Scientist: Which surface of the target does this nanobody cover?

Colleague: The target is YafP, a putative acetyltransferase from Nostocaceae. The nanobody lies across helices and strands where aromatic side chains sit among acidic and basic ones. Every structure and binding outcome here comes from prediction, and none from measurement.

Scientist: The target sequence is: MSEIVKSNIKVRCCLPSDAESVLKVHRAAIHGTASSCYPKEIIQDWASPITPSKIKAFADNTVIGEETRIVAEINGQIVGFGAIVVSNSELRAVYVSPSFGRSGVGTAILQELERLAHERGLSELHLNASLNAEPFYQVNGYINEGFEEHILRSGRKMPSVRMRKKL

The starting nanobody is: EVQLVESGGGVVQPGRSLRLSCAASGFTISRERMHWVRQAPGKGLEWIGNIGRYGRTNYNPSLKSLVTISRDDSTNTLYLQMNSLRAEDTAIYYCAREDPLGLILREFDYWGKGTLVTVSS

Numbering runs sequentially along each chain, with no antibody scheme. What does R33Y do in the binder's CDR1?

Colleague: It ranks higher and becomes the current lead. Arg33 forms salt bridges with the target's Glu66 and Glu90 but sits near its positively charged Arg92. Tyrosine instead hydrogen-bonds to and rests against target Asn88 and Glu90. A neutral, polar ring probably suits this mixed-charge patch because it engages Glu90 without repelling Arg92.

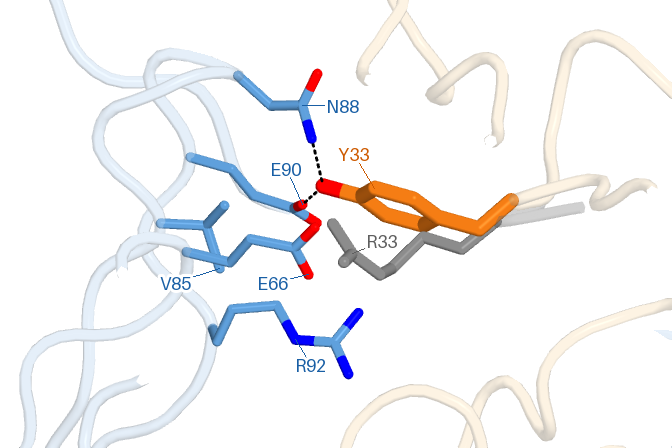
R33Y near target Glu66, Asn88, Glu90 and Arg92, with the old side chain gray, the new one orange and target residues blue. Here and below, any dashes link polar atoms that lie close in one sampled model; only those that persist from model to model count as bonds in the text.

Scientist: With Tyr33 carried forward, what about E32L+R56H+L101D?

Colleague: Computed binding goes down sharply, and the mutant cannot be placed reliably. In the current lead, Glu32 hydrogen-bonds to target His150, Arg56 engages the target around Ser87, and Leu101 nestles against target Asp45, Trp46, Leu152 and Met158. Aspartate would put a charge among greasy side chains and beside another acid, a plausible cost, though the changes are not separated.

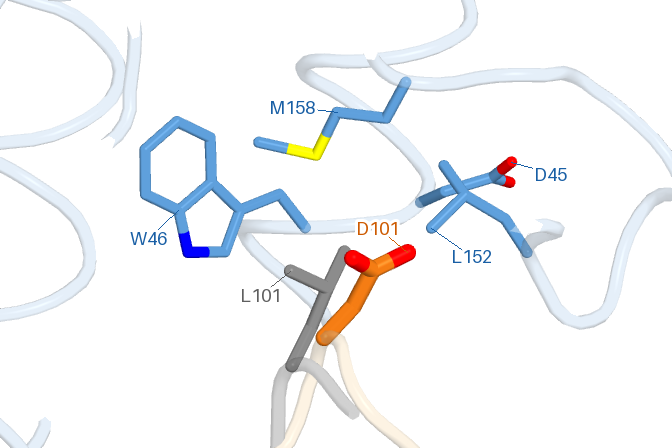
L101D overlaid on the lead's pose, beside target Asp45, Trp46, Leu152 and Met158.

Scientist: How does R97H+L103V+Y110G, all in CDR3, fare?

Colleague: It ranks far lower, with no dependable binding mode. The lead's Arg97 and Tyr110 hydrogen-bond to the target backbone at Ile151 and Arg153 respectively, while Leu103 sits against target His26, Phe58 and Phe81. Each replacement is shorter and may fail to reach its partners.

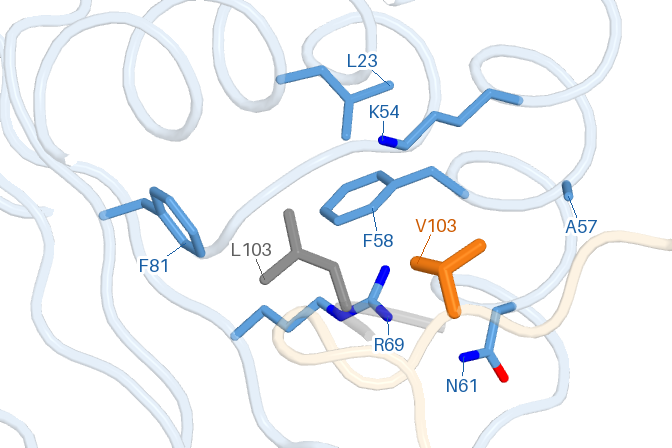
L103V with target Leu23, Phe58, Arg69 and Phe81.

Scientist: And R97M alone?

Colleague: That is predicted to be severely damaging, leaving the nanobody's placement uncertain. Methionine is long and flexible, but its side chain cannot donate arginine's hydrogen bond to the backbone of target Ile151. This isolated change suggests that the charged, hydrogen-bonding tip of Arg97 matters.

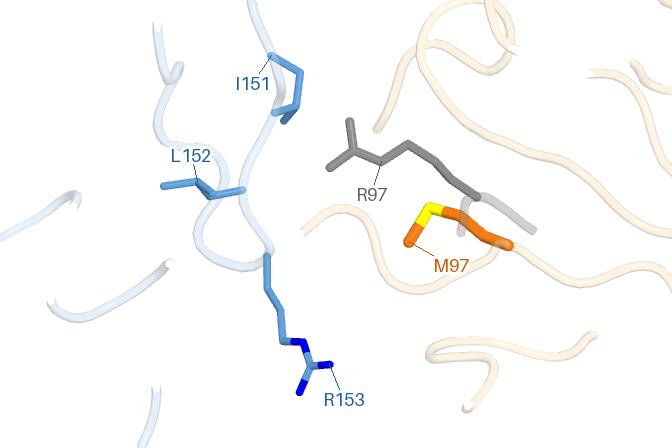
R97M beside target Ile151, Leu152 and Arg153.

Scientist: What happens with L101Y+L105Y+Y110F?

Colleague: It is expected to be a weaker binder. Tyr101 trades target Asp45 for His150, and Tyr105 adds contact with target Val85 and a backbone hydrogen bond to Asn61. Phe110 still leans on target Arg153 but lacks the hydroxyl that bonded to its backbone. Elsewhere, binder Arg53 loses its salt bridge to target Glu90, and Tyr33 its hydrogen bond to Asn88. Those polar losses may outweigh the gains, but no single change can be blamed.

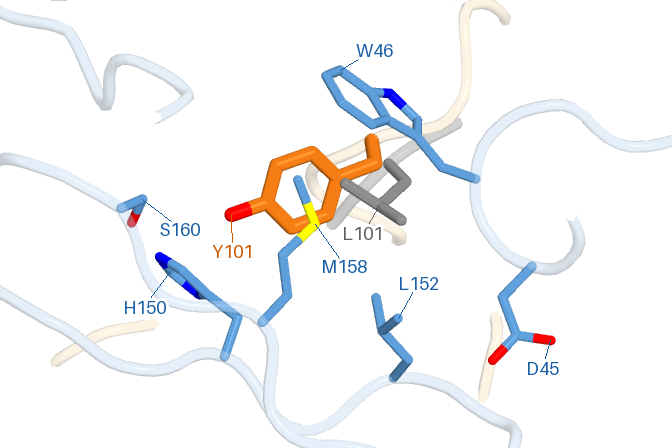
L101Y among target Asp45, Trp46, His150, Leu152 and Met158.

Scientist: What about E32R+Y33R+L103F?

Colleague: This mutant comes out far behind in the prediction, without a trustworthy pose. It reverses the charge facing target His150, restores the arginine that lay near target Arg92, and enlarges the side chain against target His26, Phe58 and Phe81. Repulsion, crowding or both could contribute.

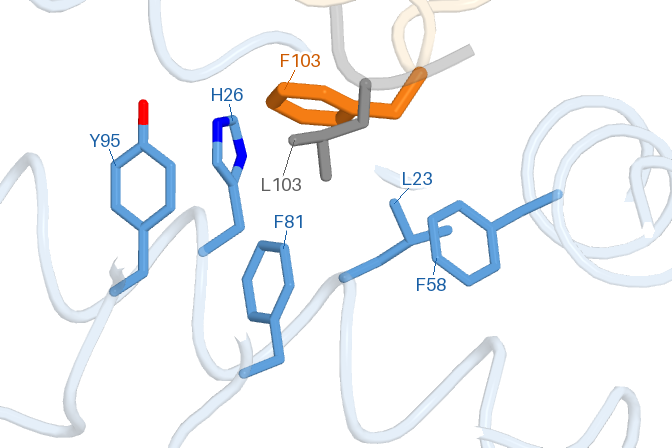
L103F superimposed on the lead's pose, among target His26, Phe58, Phe81 and Tyr95.

Scientist: In CDR2, what does Y54F do?

Colleague: It is predicted to be tolerated, ranking about level, so the lead keeps tyrosine. Tyr54 touches target His126, while phenylalanine also reaches Asn88, Glu90, Leu127 and Arg162. Binder Asp99 gains a salt bridge to target Arg153, but binder Arg56 loses its hydrogen bond to the target's Ser87 backbone. The broader contact brings no clear net benefit.

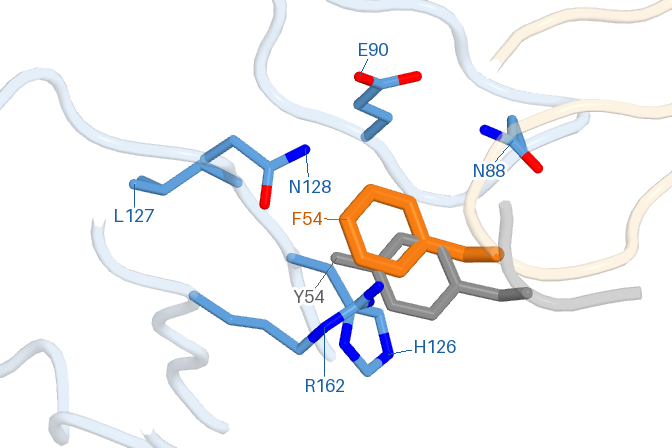
Y54F with target Asn88, Glu90, His126, Leu127 and Arg162.

Scientist: And D109Y, in CDR3?

Colleague: It ranks much lower, and no convincing complex emerges. Asp109 lies against target Arg153. A small acid may suit that positive neighbour better than a bulky ring, or it may help shape the binder's loop.

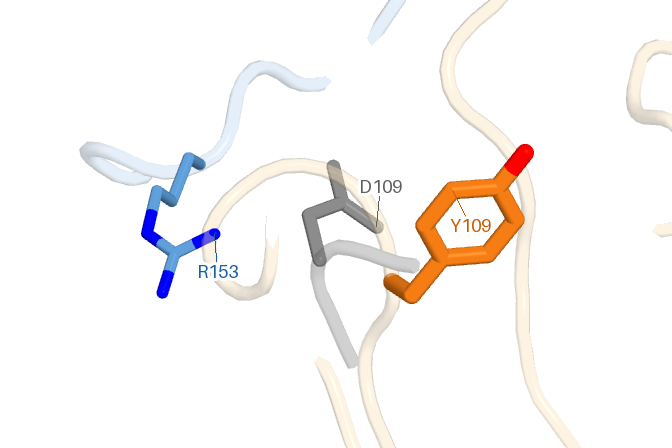
D109Y laid over the lead's pose, next to target Arg153.

Scientist: How about R97N+L103T+R106A?

Colleague: Computed binding goes down steeply, again with no reliable placement. Asparagine may not reach the target's Ile151 backbone, threonine brings a smaller, polar group to the aromatic patch around target Phe58, and alanine cannot form Arg106's salt bridge to target Glu66. Given R97M, losing Arg97 could be enough by itself.

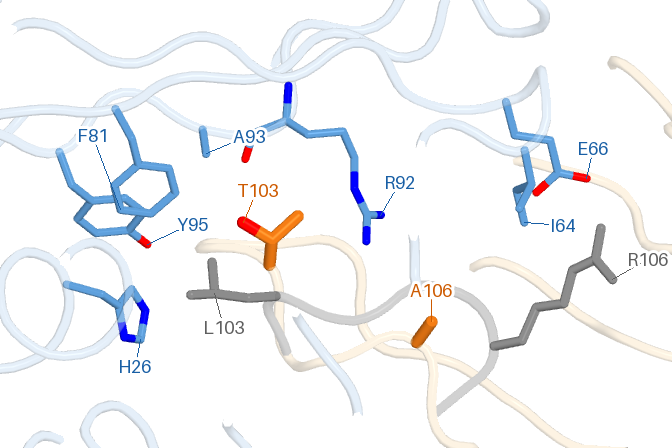
L103T+R106A overlaid on the lead's pose, with target His26, Glu66, Phe81 and Arg92.

Scientist: What does R31F do in CDR1?

Colleague: It is predicted to be advantageous, and joins Tyr33 in the current lead. Phenylalanine gives up arginine's salt bridge to target Glu148 but still rests against that residue. Elsewhere, binder Tyr54, Asn58 and Leu105 gain contacts with target Arg162, Asn88 and Val85 respectively. Removing a positive charge near Arg162 may help, although the contacts do not settle the reason.

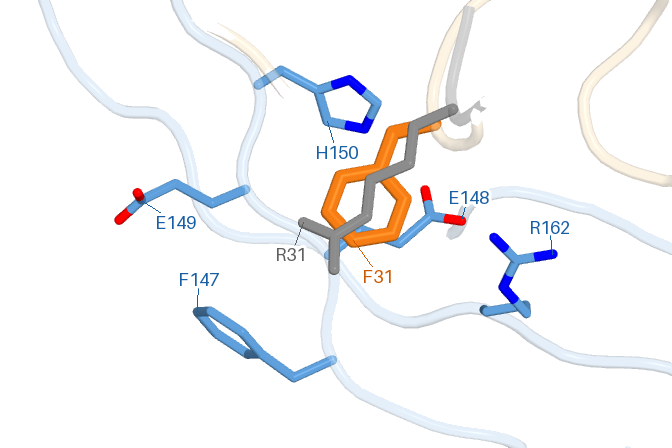
R31F beside target Phe147, Glu148, His150 and Arg162.

Scientist: On that lead, what about R106I?

Colleague: It is expected to be a much weaker binder. Arg106 has no consistent target partner in this lead, and isoleucine only grazes target Ile64 and Arg92. Yet the nanobody shifts, and its Val2, Leu103 and Ile104 lose contact with target Ile151, Phe58 and Ala57 respectively. Direct contacts at 106 do not explain this; perhaps a branched, greasy side chain disturbs CDR3.

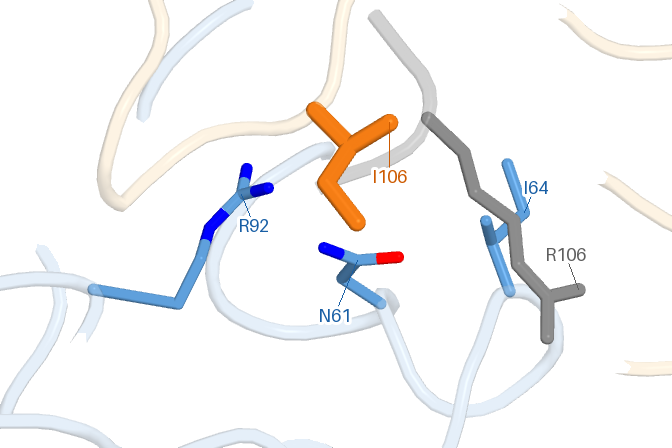
R106I near target Asn61, Ile64 and Arg92, with the earlier binder laid onto the mutant's pose.

Scientist: How does Y54F behave with Phe31 present?

Colleague: Computed binding is about unchanged, and the change is not kept. The ring retains target His126 and Arg162 and adds Glu90 and Leu127, while the backbone of binder Arg53 bonds to Arg162. The tyrosine hydroxyl again seems dispensable.

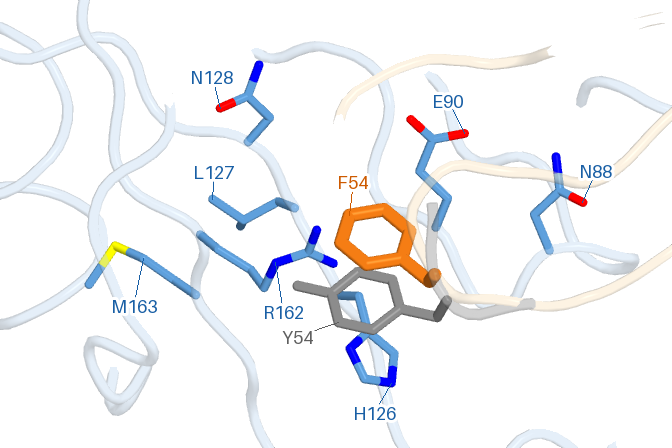
Y54F among target Glu90, His126, Leu127 and Arg162.

Scientist: And Y54F+R56G+N58S?

Colleague: That comes out ahead in the prediction and becomes the current lead. Previously, Arg56 bonded to the backbone of target Ser87 and leaned on Asn88. Now the binder's own backbone at Phe54, Gly55 and Gly56 hydrogen-bonds to Asn88, and the Phe54 ring makes broad contact around target His126. Ser58 keeps Asn58's bond to Ser87 but not that to Asn88. Glycine's flexibility may let the loop settle closer. Since Y54F alone is neutral, the gain seems to need at least one of the other changes.

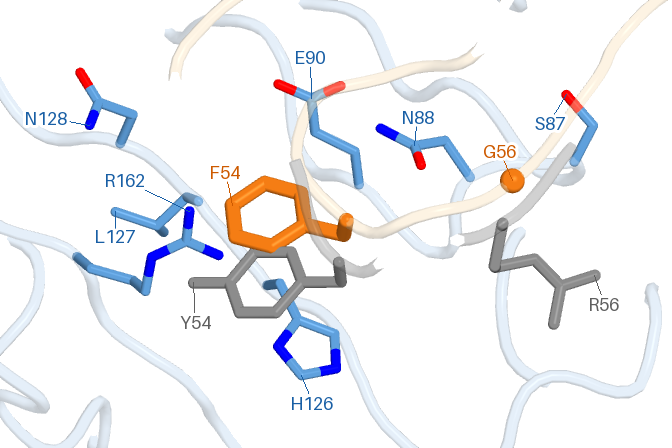
Y54F+R56G with target Ser87, Asn88, Glu90, His126 and Arg162.

Scientist: From there, what does F31R+R106G+F108L give?

Colleague: It ranks about the same, so the lead stands. Arg31 regains its salt bridge to target Glu148 but sits near Arg162. Gly106 loses the bridge that Arg106 makes to target Glu66 in this lead, while binder Asn50 and Ser58 gain hydrogen bonds to Glu66, possibly compensating. Neither residue at 108 steadily touches the target. Arginine at 106 is thus not essential in this combination, hinting that isoleucine itself was the earlier problem.

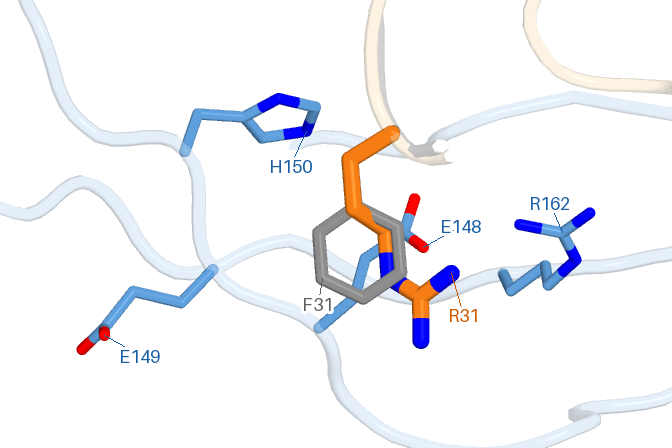
F31R beside target Glu148, Glu149, His150 and Arg162.

Scientist: What about L101F?

Colleague: It is predicted to be tolerated, with no clear gain, so leucine stays. Phenylalanine keeps target Trp46 and Met158, exchanges Asp45 and Leu152 for Asn128 and His150, and adds a backbone hydrogen bond to Trp46. Binder Pro100 loses its contact with His150. The site appears to accept either hydrophobic shape.

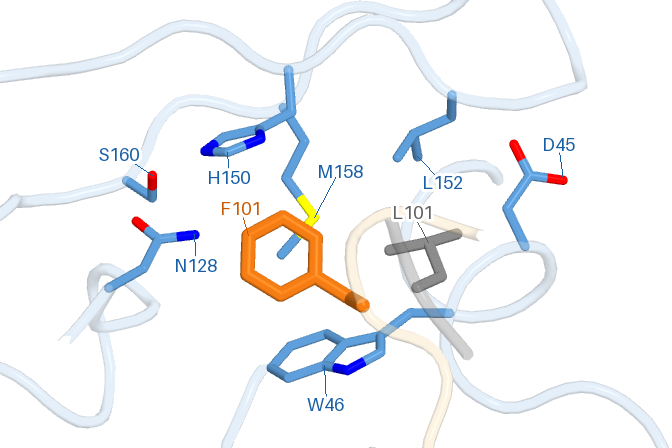
L101F among target Trp46, Asn128, His150 and Met158.

Scientist: Which design is best overall?

Colleague: The one carrying R31F+Y54F+R56G+N58S on top of R33Y. It ranks far higher than the start, with a confidently predicted interface.

Its sequence is: EVQLVESGGGVVQPGRSLRLSCAASGFTISFEYMHWVRQAPGKGLEWIGNIGRFGGTSYNPSLKSLVTISRDDSTNTLYLQMNSLRAEDTAIYYCAREDPLGLILREFDYWGKGTLVTVSS

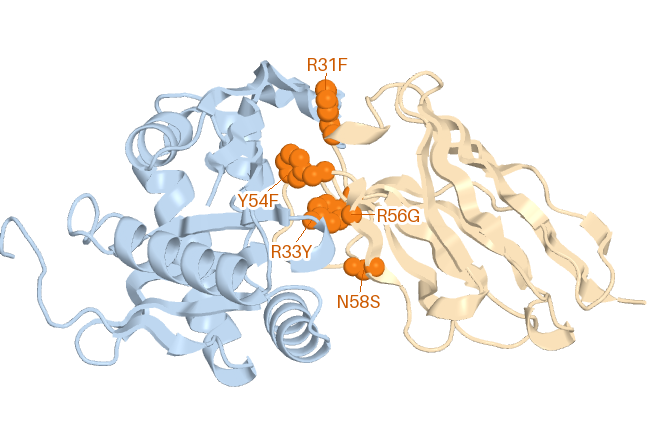
The final complex, with the target pale blue, the binder pale orange and side chains that differ from the start as orange spheres.

Scientist: So what does this target want from a binder?

Colleague: The predictions favor a CDR3 that combines hydrophobic packing with hydrogen bonds to the target's backbone. Arg97, bonding to target Ile151, is the best-supported requirement. Leucine or phenylalanine suits position 101, Leu103 and Ile104 cover the patch around target Phe58, and Asp109 and Tyr110 meet target Arg153. The evidence for Leu103 and Tyr110 comes only from combined changes, and that for Ile104 only from its contacts.

In CDR1, they favor tyrosine at 33 and phenylalanine at 31, neutral rings where target acids lie beside arginines, though Arg31 is tolerated in one combination. In CDR2, they favor Phe54, Gly56 and Ser58 together, with the backbone engaging target Asn88. They argue against replacing Arg97, against tyrosine at 109 or isoleucine at 106, and, less certainly, against an acid at 101 or resizing Leu103.